# Reading a minibinder interface on the nitrite reductase small subunit

How can a small protein cover exposed nonpolar side chains while also satisfying the charged groups and backbone hydrogen bonds beside them? That is the problem posed by this strand-rich site on the small subunit of nitrite reductase (NAD(P)H). The structures and effects described here come from prediction, with no binding measured.

Target sequence: MLEDVCSLEELAEGRPTVVKLKGREIAIIRWRDEVHAVRNICPHQTQSFSCANVRPNFTAGHVGGLAVDVADPVMVCPVHTWSFHLKTGRCTVDESLRIRRYETVVQDGRLLIDVSS

Starting binder, 63 residues: SDIIEVRGNKGDMRKVVRFLRKEFNWSYEELLDFFKELAKLNPKITEDLIKDVVEEVVKEDEQ

Predicted complex (target, then binder):
């Protein structure tokens, strides 16, 4: 069941916005033309993402170099510096760790979230 | 493309800084934090280089 949460204009680009919805805290991240919703608990130590950095993932460049991938946003746990892909919820360094993601729909400038997803 | 090479030179860093400013309106502090994390992976990216590039681009936006 989709829940009406907020307008898109209320979301800062590239920064977590924390809301409480149906008894859960959800971190919402607007990244370019995407909106991601995740449970506001880091799986490592149950920390909030409210102060988490969101950035492009670092990846290999040519000839052993370094690059950044702006289509692959990661959210960095503020305590342990582990990062999680916003598109999949998986930790970048331990694929067995995942953050809970929720389905999002944008309709008429409003963000809707399915907390049962 | 969405992948930006960062080979520890001013040219590459300017591209990334300009992109992050334009797409996300990142502050001076947010840009510094990003490059400090990146510098852990690439020793050619020094703190002085980071400050030079970030200040240059932020000043461009103020004009």
């Amino acid at each position: 069941m989709l829940e009406d949460v907020c307008s898109l204009e209320e979301l800062a680009e590239g920064r977590p916005t924390v809301v409480k919805l149906k008894g859960r805290e959800i971190a919402i991240i607007r990244w370019r033309d995407e909106v991601h919703a995740v449970r506001n608990i880091c799986p490592h130590q149950t920390q909030s993402f409210s102060c988490a950095n969101v950035r492009p993932n670092f990846t290999a460049g040519h000839v052993g170099g370094l690059a950044v991938d702006v289509a692959d946003p990661v959210m960095v746990c503020p305590v342990h510096t582990w990062s999680f892909h916003l598109k999949t919820g998986r930790c970048t360094v331990d694929e067995s760790l995942r953050i809970r993601r929720y389905e999002t729909v944008v309709q008429d400038g409003r963000l809707l979230i399915d907390v049962s997803s | 493309s969405d992948i930006i090479e960062v080979r520890g030179n001013k040219g590459d860093m300017r591209k990334v800084v300009r992109f992050l400013r334009k797409e996300f309106n990142w502050s001076y502090e947010e840009l510094l934090d990003f490059f400090k994390e990146l510098a852990k992976l690439n020793p050619k990216i020094t703190e002085d280089l980071i400050k030079d590039v970030v200040e240059e681009v932020v000043k461009e936006d103020e004009q």

The binder pairs its first strand with the target's backbone around Leu66 to Val70 and lays two helices across the neighboring surface. Each variant changes the running best, initially the starting binder, and is compared with it. Residues belong to the binder unless identified as the target's.

## 1. F24G and E30D

Phe24, in the first helix, rests against target Glu13, Trp31 and Arg32. Glu30, in the second, forms a salt bridge with target Arg15. Once both changes are made, binding is expected to decrease sharply.

Asp30 keeps the bridge, but Gly24 only grazes the target. Losing the ring, and putting flexible glycine in a helix, probably accounts for much of the damage, though neither change is tested alone.

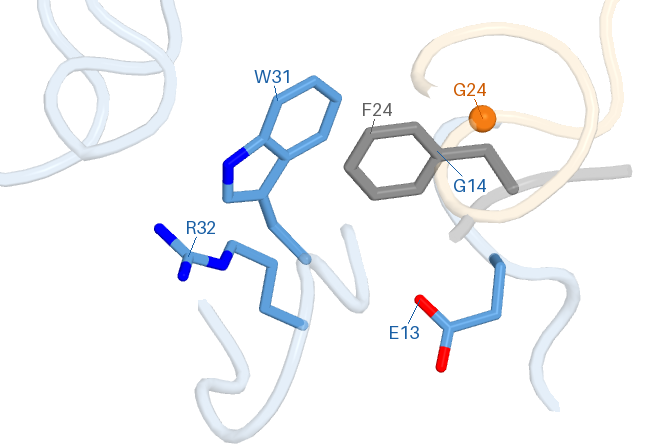
F24G near target Glu13, Trp31 and Arg32, with the old side chain gray, the new residue orange and the target's residues blue. These views use one predicted model apiece and draw its polar contacts as dashes; a bond that most other predictions lack is treated as absent in the text.

## 2. F24Y and E37K

Phe24 now gains a hydroxyl. Glu37, which touches target Phe58 and forms a salt bridge with target Arg55, reverses its charge. Given these changes, the variant is expected to fall far short of the running best in binding.

No reliable bound structure emerges. The hydroxyl may be hard to accommodate, or the lysine may repel target Arg55.

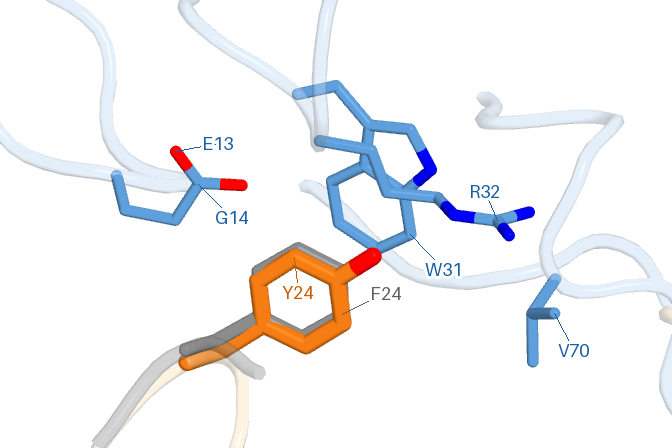
F24Y beside target Glu13, Trp31, Arg32 and Val70.

## 3. D2Y and E30D

Asp2 forms a salt bridge with target Arg32, makes a backbone hydrogen bond to target Val70, and touches that valine and target Ala71. Glu30 pairs with target Arg15. According to the structural model, these changes decrease binding.

Tyr2 keeps the backbone bond and lies against target Arg32 and Val70, but cannot supply a negative charge. Since Asp30 retains its bridge, the missing charge pair at position 2 is the likelier cause.

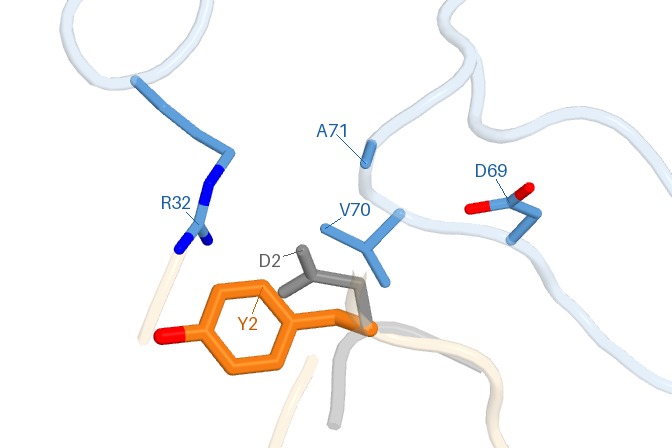
D2Y with target Arg32, Asp69, Val70 and Ala71.

## 4. I3M and F24Y

Ile3, on the strand, touches target Asp69, while Phe24 contacts target Glu13, Trp31 and Arg32. One would expect this variant to bind much more weakly than the running best.

Again the model cannot place the binder with confidence. Tyr24 is common to both such cases, which suggests that its hydroxyl is unwelcome, although each includes a second change.

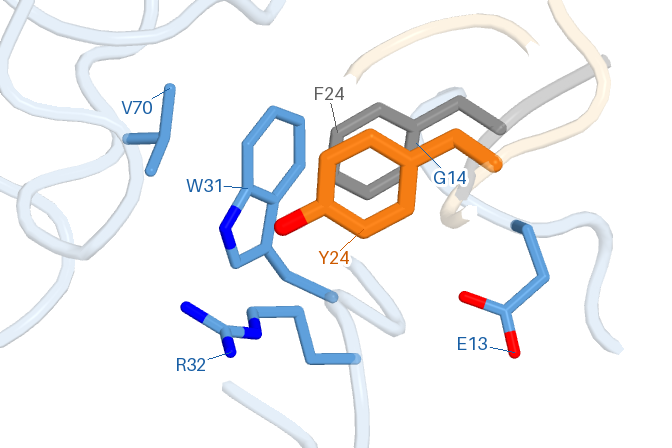
F24Y among target Glu13, Gly14, Trp31, Arg32 and Val70.

## 5. E5F and L38F

Glu5 touches target Gly61 and His62, hydrogen bonding to the histidine's side chain and backbone. Leu38, in the second helix, contacts target Phe58 and Leu66. For this variant, the prediction is a loss of affinity.

Phe38 reaches target Val68 as well, and Asn42 gains a bond to the backbone of target Gly64. Phe5, however, touches only target Ala67. The added contacts apparently fail to repay the lost histidine bonds.

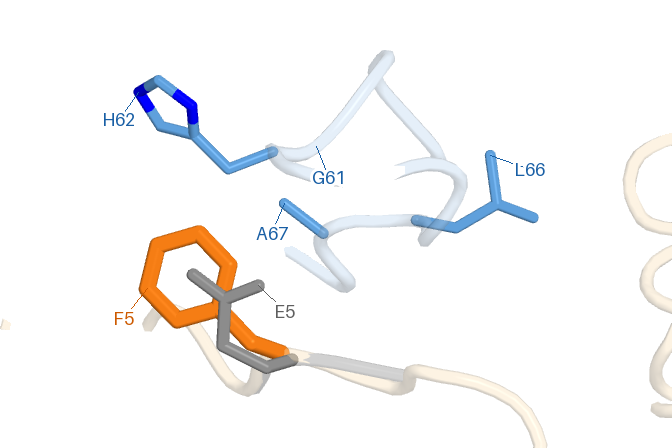
E5F with target Gly61, His62, Leu66 and Ala67.

## 6. I4P and V6A

Ile4 lies against target Val68 and hydrogen bonds to its backbone, while Val6 bonds to the backbone of target Leu66. This pair of changes is predicted to loosen binding.

Both positions retain a backbone bond, but Pro4 loses the side-chain contact and Asp2 lets go of target Arg32 and Val70. Proline lacks an amide hydrogen and alanine favors strands less than valine, so either could disturb the pairing.

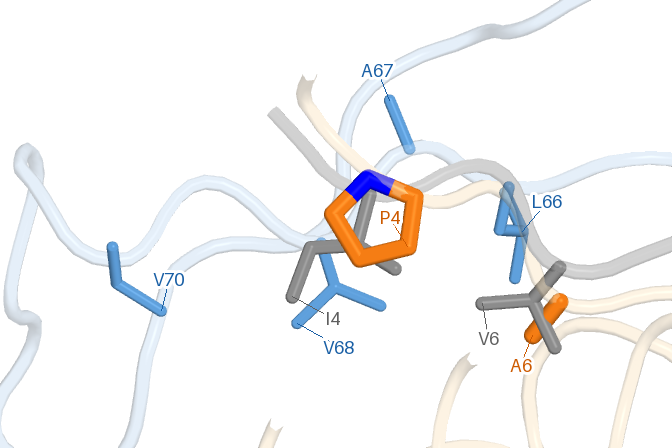
I4P and V6A along target Leu66, Ala67, Val68 and Val70.

## 7. L38M and V58I

Leu38 sits on target Phe58 and Leu66. The binder's Val58, in the third helix, has no lasting target contact. With both changes in place, binding is expected to increase, and this variant becomes the running best.

Met38 touches the same two residues, and Ile58 stays off the interface. Flexible methionine may fit the patch better, or isoleucine may firm up the fold; the contacts do not decide between them.

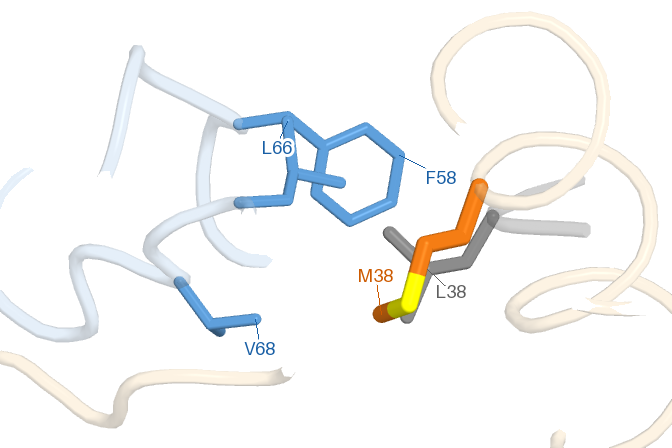
L38M near target Phe58, Leu66 and Val68.

## 8. L41Q and E62Q

Leu41 also touches target Phe58 and Leu66, while Glu62, near the binder's end, makes no steady contact. Given these changes, the variant is expected to surpass the running best in binding, and both are carried forward.

Gln41 keeps both contacts, and Glu37 loses its salt bridge to target Arg55. Glutamine may suit a partly exposed position, or removing the charge at 62 may help, but no new contact explains the gain.

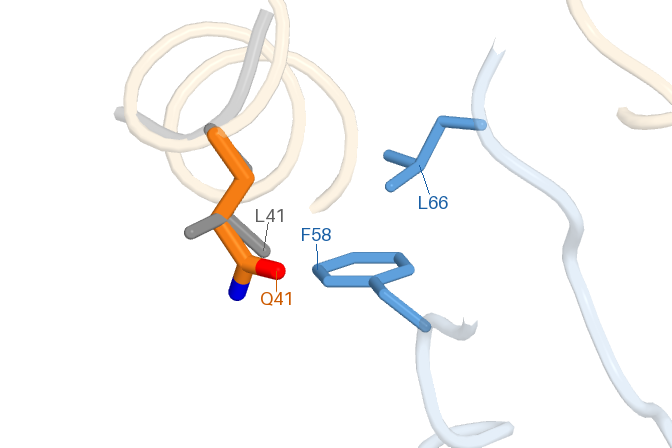
L41Q beside target Phe58 and Leu66.

## 9. V6M and F24V

Val6 bonds to the backbone of target Leu66, and Phe24 spans target Glu13, Trp31 and Arg32. According to the structural model, this combination decreases binding.

Met6 keeps its bond and adds contact with target Val68. Val24 reaches only target Trp31, and the bridge from Asp2 to target Arg32 disappears. Valine is probably too short to stand in for the ring.

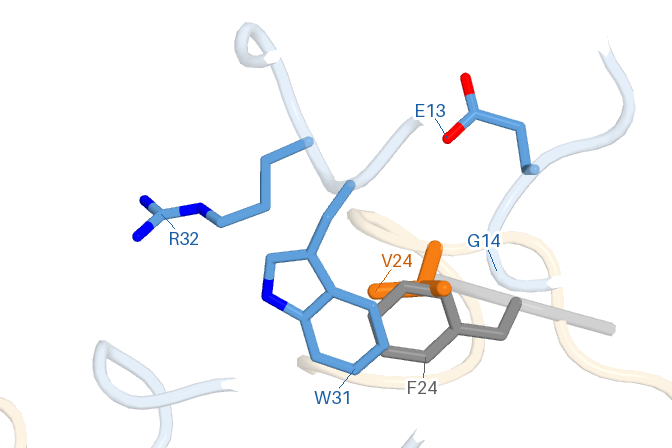
F24V with target Glu13, Gly14, Trp31 and Arg32.

## 10. N9L and K15R

Neither Asn9, in the loop after the strand, nor Lys15, in the first helix, steadily touches the target. One would expect this variant to bind far more weakly than the running best.

The new residues also stay off the interface, yet Glu5 loses its bond to the side chain of target His62. The effect looks indirect, perhaps passing through the loop's shape.

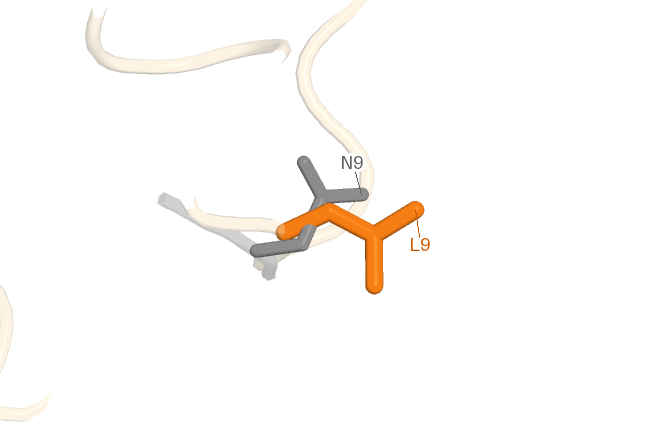
N9L, with no target residue close enough to draw.

## 11. N9L and G11R

Asn9 changes again, this time with Gly11 at the start of the first helix; neither holds a target contact. The prediction is a large loss of affinity.

Glu5 again loses that histidine bond, and Gln41 leaves target Phe58. The shared change, N9L, is the natural suspect. Asparagine readily adopts turn conformations that leucine disfavors, so it may help position the strand.

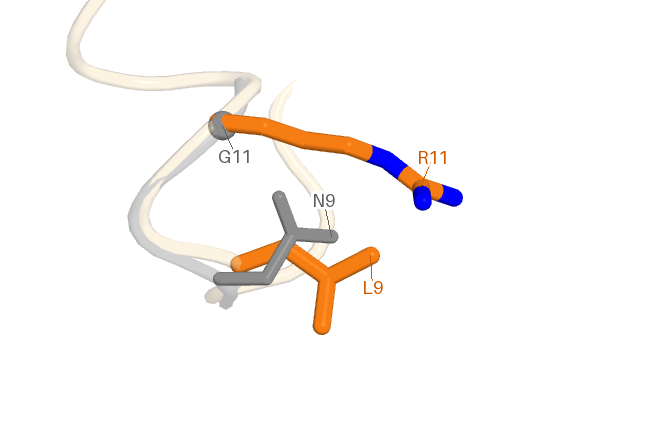
N9L and G11R, with no target residue near enough to show.

## 12. M38I

Met38 rests on target Phe58 and Leu66. Changing it to isoleucine is predicted to loosen binding greatly.

Ile38 touches both residues, but Asn42 loses contact with target Leu66 and Glu5 loses its side-chain bond to target His62. This single change shows that nonpolar character is not enough. Unlike leucine and methionine, isoleucine branches next to the backbone, which may shift how the helix sits.

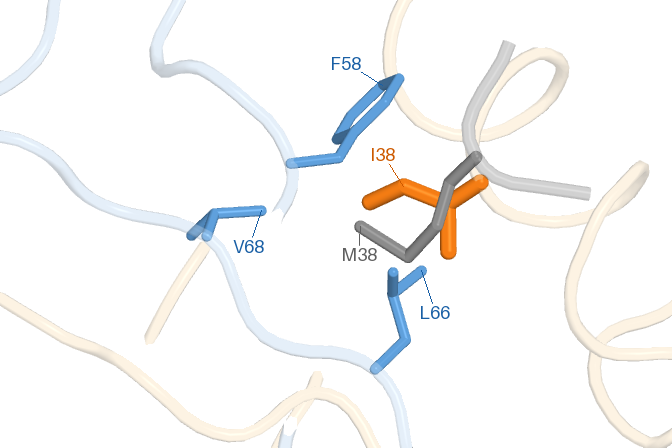
M38I near target Phe58, Leu66 and Val68.

## 13. V17A and F19I

In the first helix, Val17 has no steady target contact and Phe19 touches target Val70. Once both are changed, binding is expected to stay about level, so the running best stands.

Ile19 only brushes target Val70, while Val16 gains contact with target Val68. The changes could each be neutral, or they could cancel.

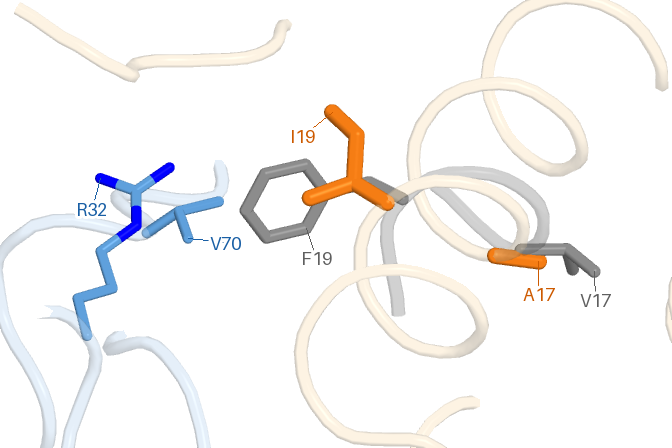
The F19I and V17A variant near target Arg32 and Val70.

## 14. F19I

Phe19, on target Val70, now changes alone. Given F19I, the variant is expected to outdo the running best in binding, and it takes its place.

Ile19 and Phe24 both contact target Val70, Asp2 no longer packs against it, and Val16 meets target Val68. The smaller side chain seems to let the helix settle closer. By comparison, V17A apparently offsets this benefit, perhaps by weakening the binder's core.

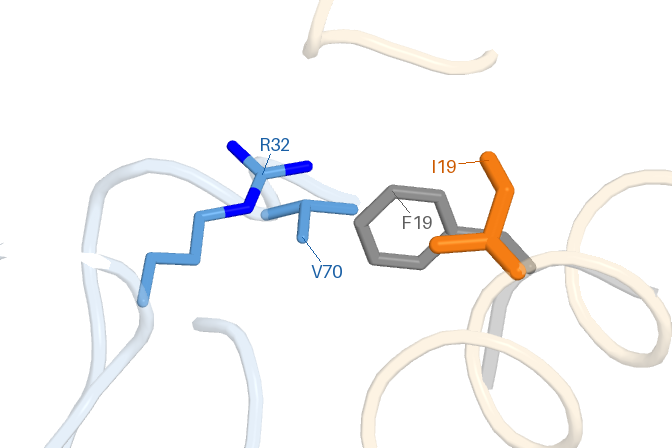
F19I beside target Arg32 and Val70.

## 15. L20M and M38R

Leu20 touches target Pro56, and Met38 covers target Phe58 and Leu66. According to the structural model, these changes greatly decrease binding.

No trustworthy complex is obtained. Arginine would bring a charge onto a nonpolar patch, where shedding its water is costly, making M38R the more plausible cause.

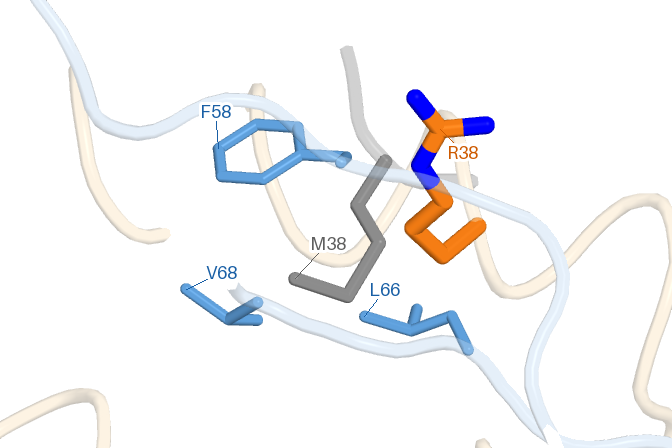
M38R with target Phe58, Leu66 and Val68.

## 16. I3V and F34V

Ile3 contacts target Asp69. Phe34, in the second helix, reaches target Arg55, Pro56, Phe58 and Val68. One would expect this variant to bind much less tightly than the running best.

Val3 keeps its contact, but Val34 retains only target Arg55, and Trp26 shifts from target Arg55 and Pro56 to target Trp31. Removing the ring probably hollows out the middle of the interface.

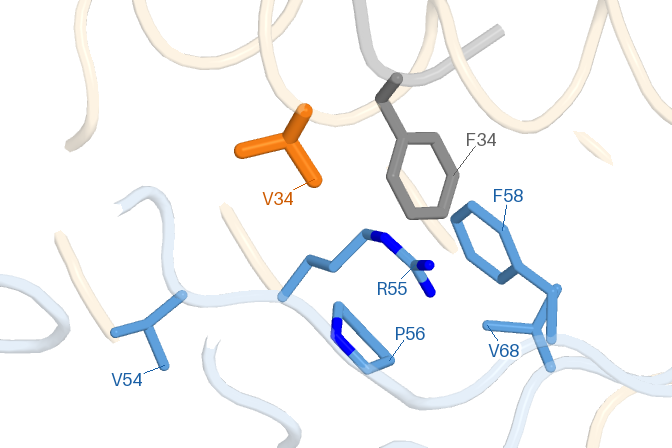
F34V among target Val54, Arg55, Pro56, Phe58 and Val68.

## 17. K36R and Q41L

Lys36 has no steady target contact, while Gln41 touches target Phe58 and Leu66. The prediction is roughly equal affinity, and neither change is kept.

Leu41 makes the same contacts, and the backbone of Asn25 gains a bond to target Arg15. Position 41 appears to accept either residue, so the gain in variant 8 cannot safely be credited to Gln41.

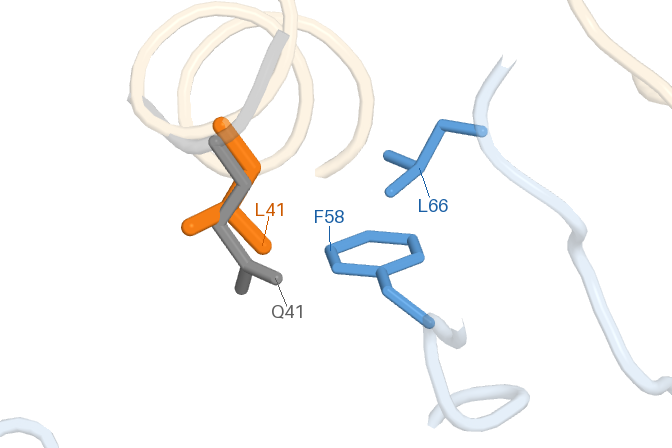
Q41L beside target Phe58 and Leu66.

## 18. L20M and E37D

Leu20 contacts target Pro56, and Glu37 now touches only target Phe58. Predicted binding for this variant is about indistinguishable from that of the running best, which stays.

Met20 keeps its contact and Asp37 restores the bridge to target Arg55, but Val16 leaves target Val68 and Gln41 leaves target Phe58. These effects may balance. Methionine's apparent acceptability at 20 also points toward Arg38 as the problem in variant 15.

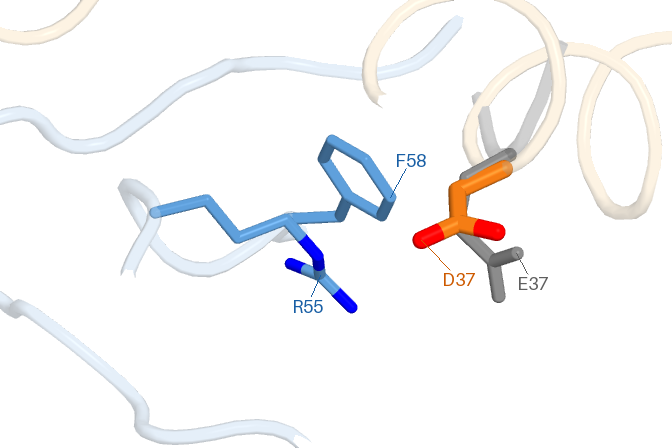
E37D with target Arg55 and Phe58.

## 19. I4E

In the running best, Ile4's one steady contact is its backbone bond to target Val68. Once it becomes glutamate, binding is expected to decrease steeply.

Glu4 preserves the bond, so the contacts alone do not explain the loss. A charge beside target Val68 and Val70 may be poorly solvated, and glutamate favors a strand less than isoleucine does.

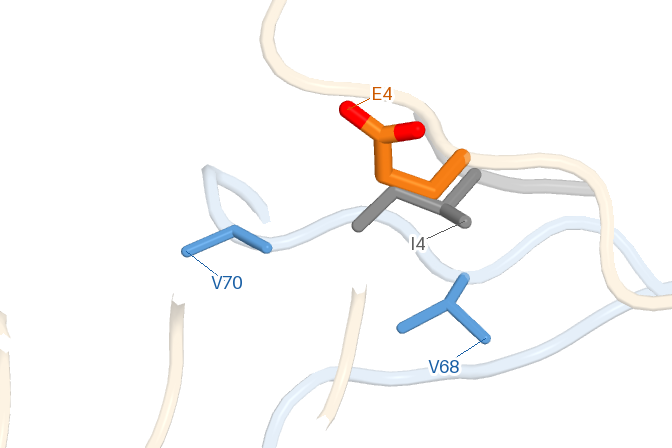
I4E near target Val68 and Val70.

## What this target wants from a binder

The best design overall is variant 14, carrying F19I, L38M, L41Q, V58I and E62Q. It is predicted to bind far better than the starting binder, with a confidently modelled interface.

Final binder: SDIIEVRGNKGDMRKVVRILRKEFNWSYEELLDFFKEMAKQNPKITEDLIKDVVEEVIKEDQQ

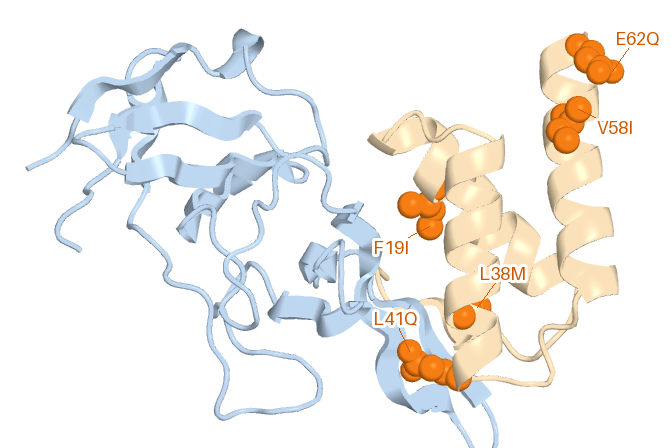
The final complex, with the target pale blue, the binder pale orange and side chains that differ from the start as orange spheres.

The predictions favor a strand whose positions 2, 4 and 6 bond to the backbone of target Val70, Val68 and Leu66. They favor isoleucine at 4 and, less certainly, Asp2 facing target Arg32, Glu5 bonding to target His62, and Asn9 in the following loop.

On the helices, they favor phenylalanine at 24, against target Trp31, and at 34, against target Pro56, Phe58 and Val68. Isoleucine suits position 19 beside target Val70, and methionine suits 38 on target Phe58 and Leu66. Trp26 covers target Arg55 and Pro56, while Glu23 and Glu30 pair with target Arg32 and Arg15. Positions 20 and 41 appear more forgiving, and a salt bridge from 37 seems optional.

The clearest changes to avoid, each tested alone, are glutamate at 4 and isoleucine at 38. Paired changes also argue against small residues at 24 or 34, tyrosine at 24, proline at 4, leucine at 9, and positive charges at 37 or 38.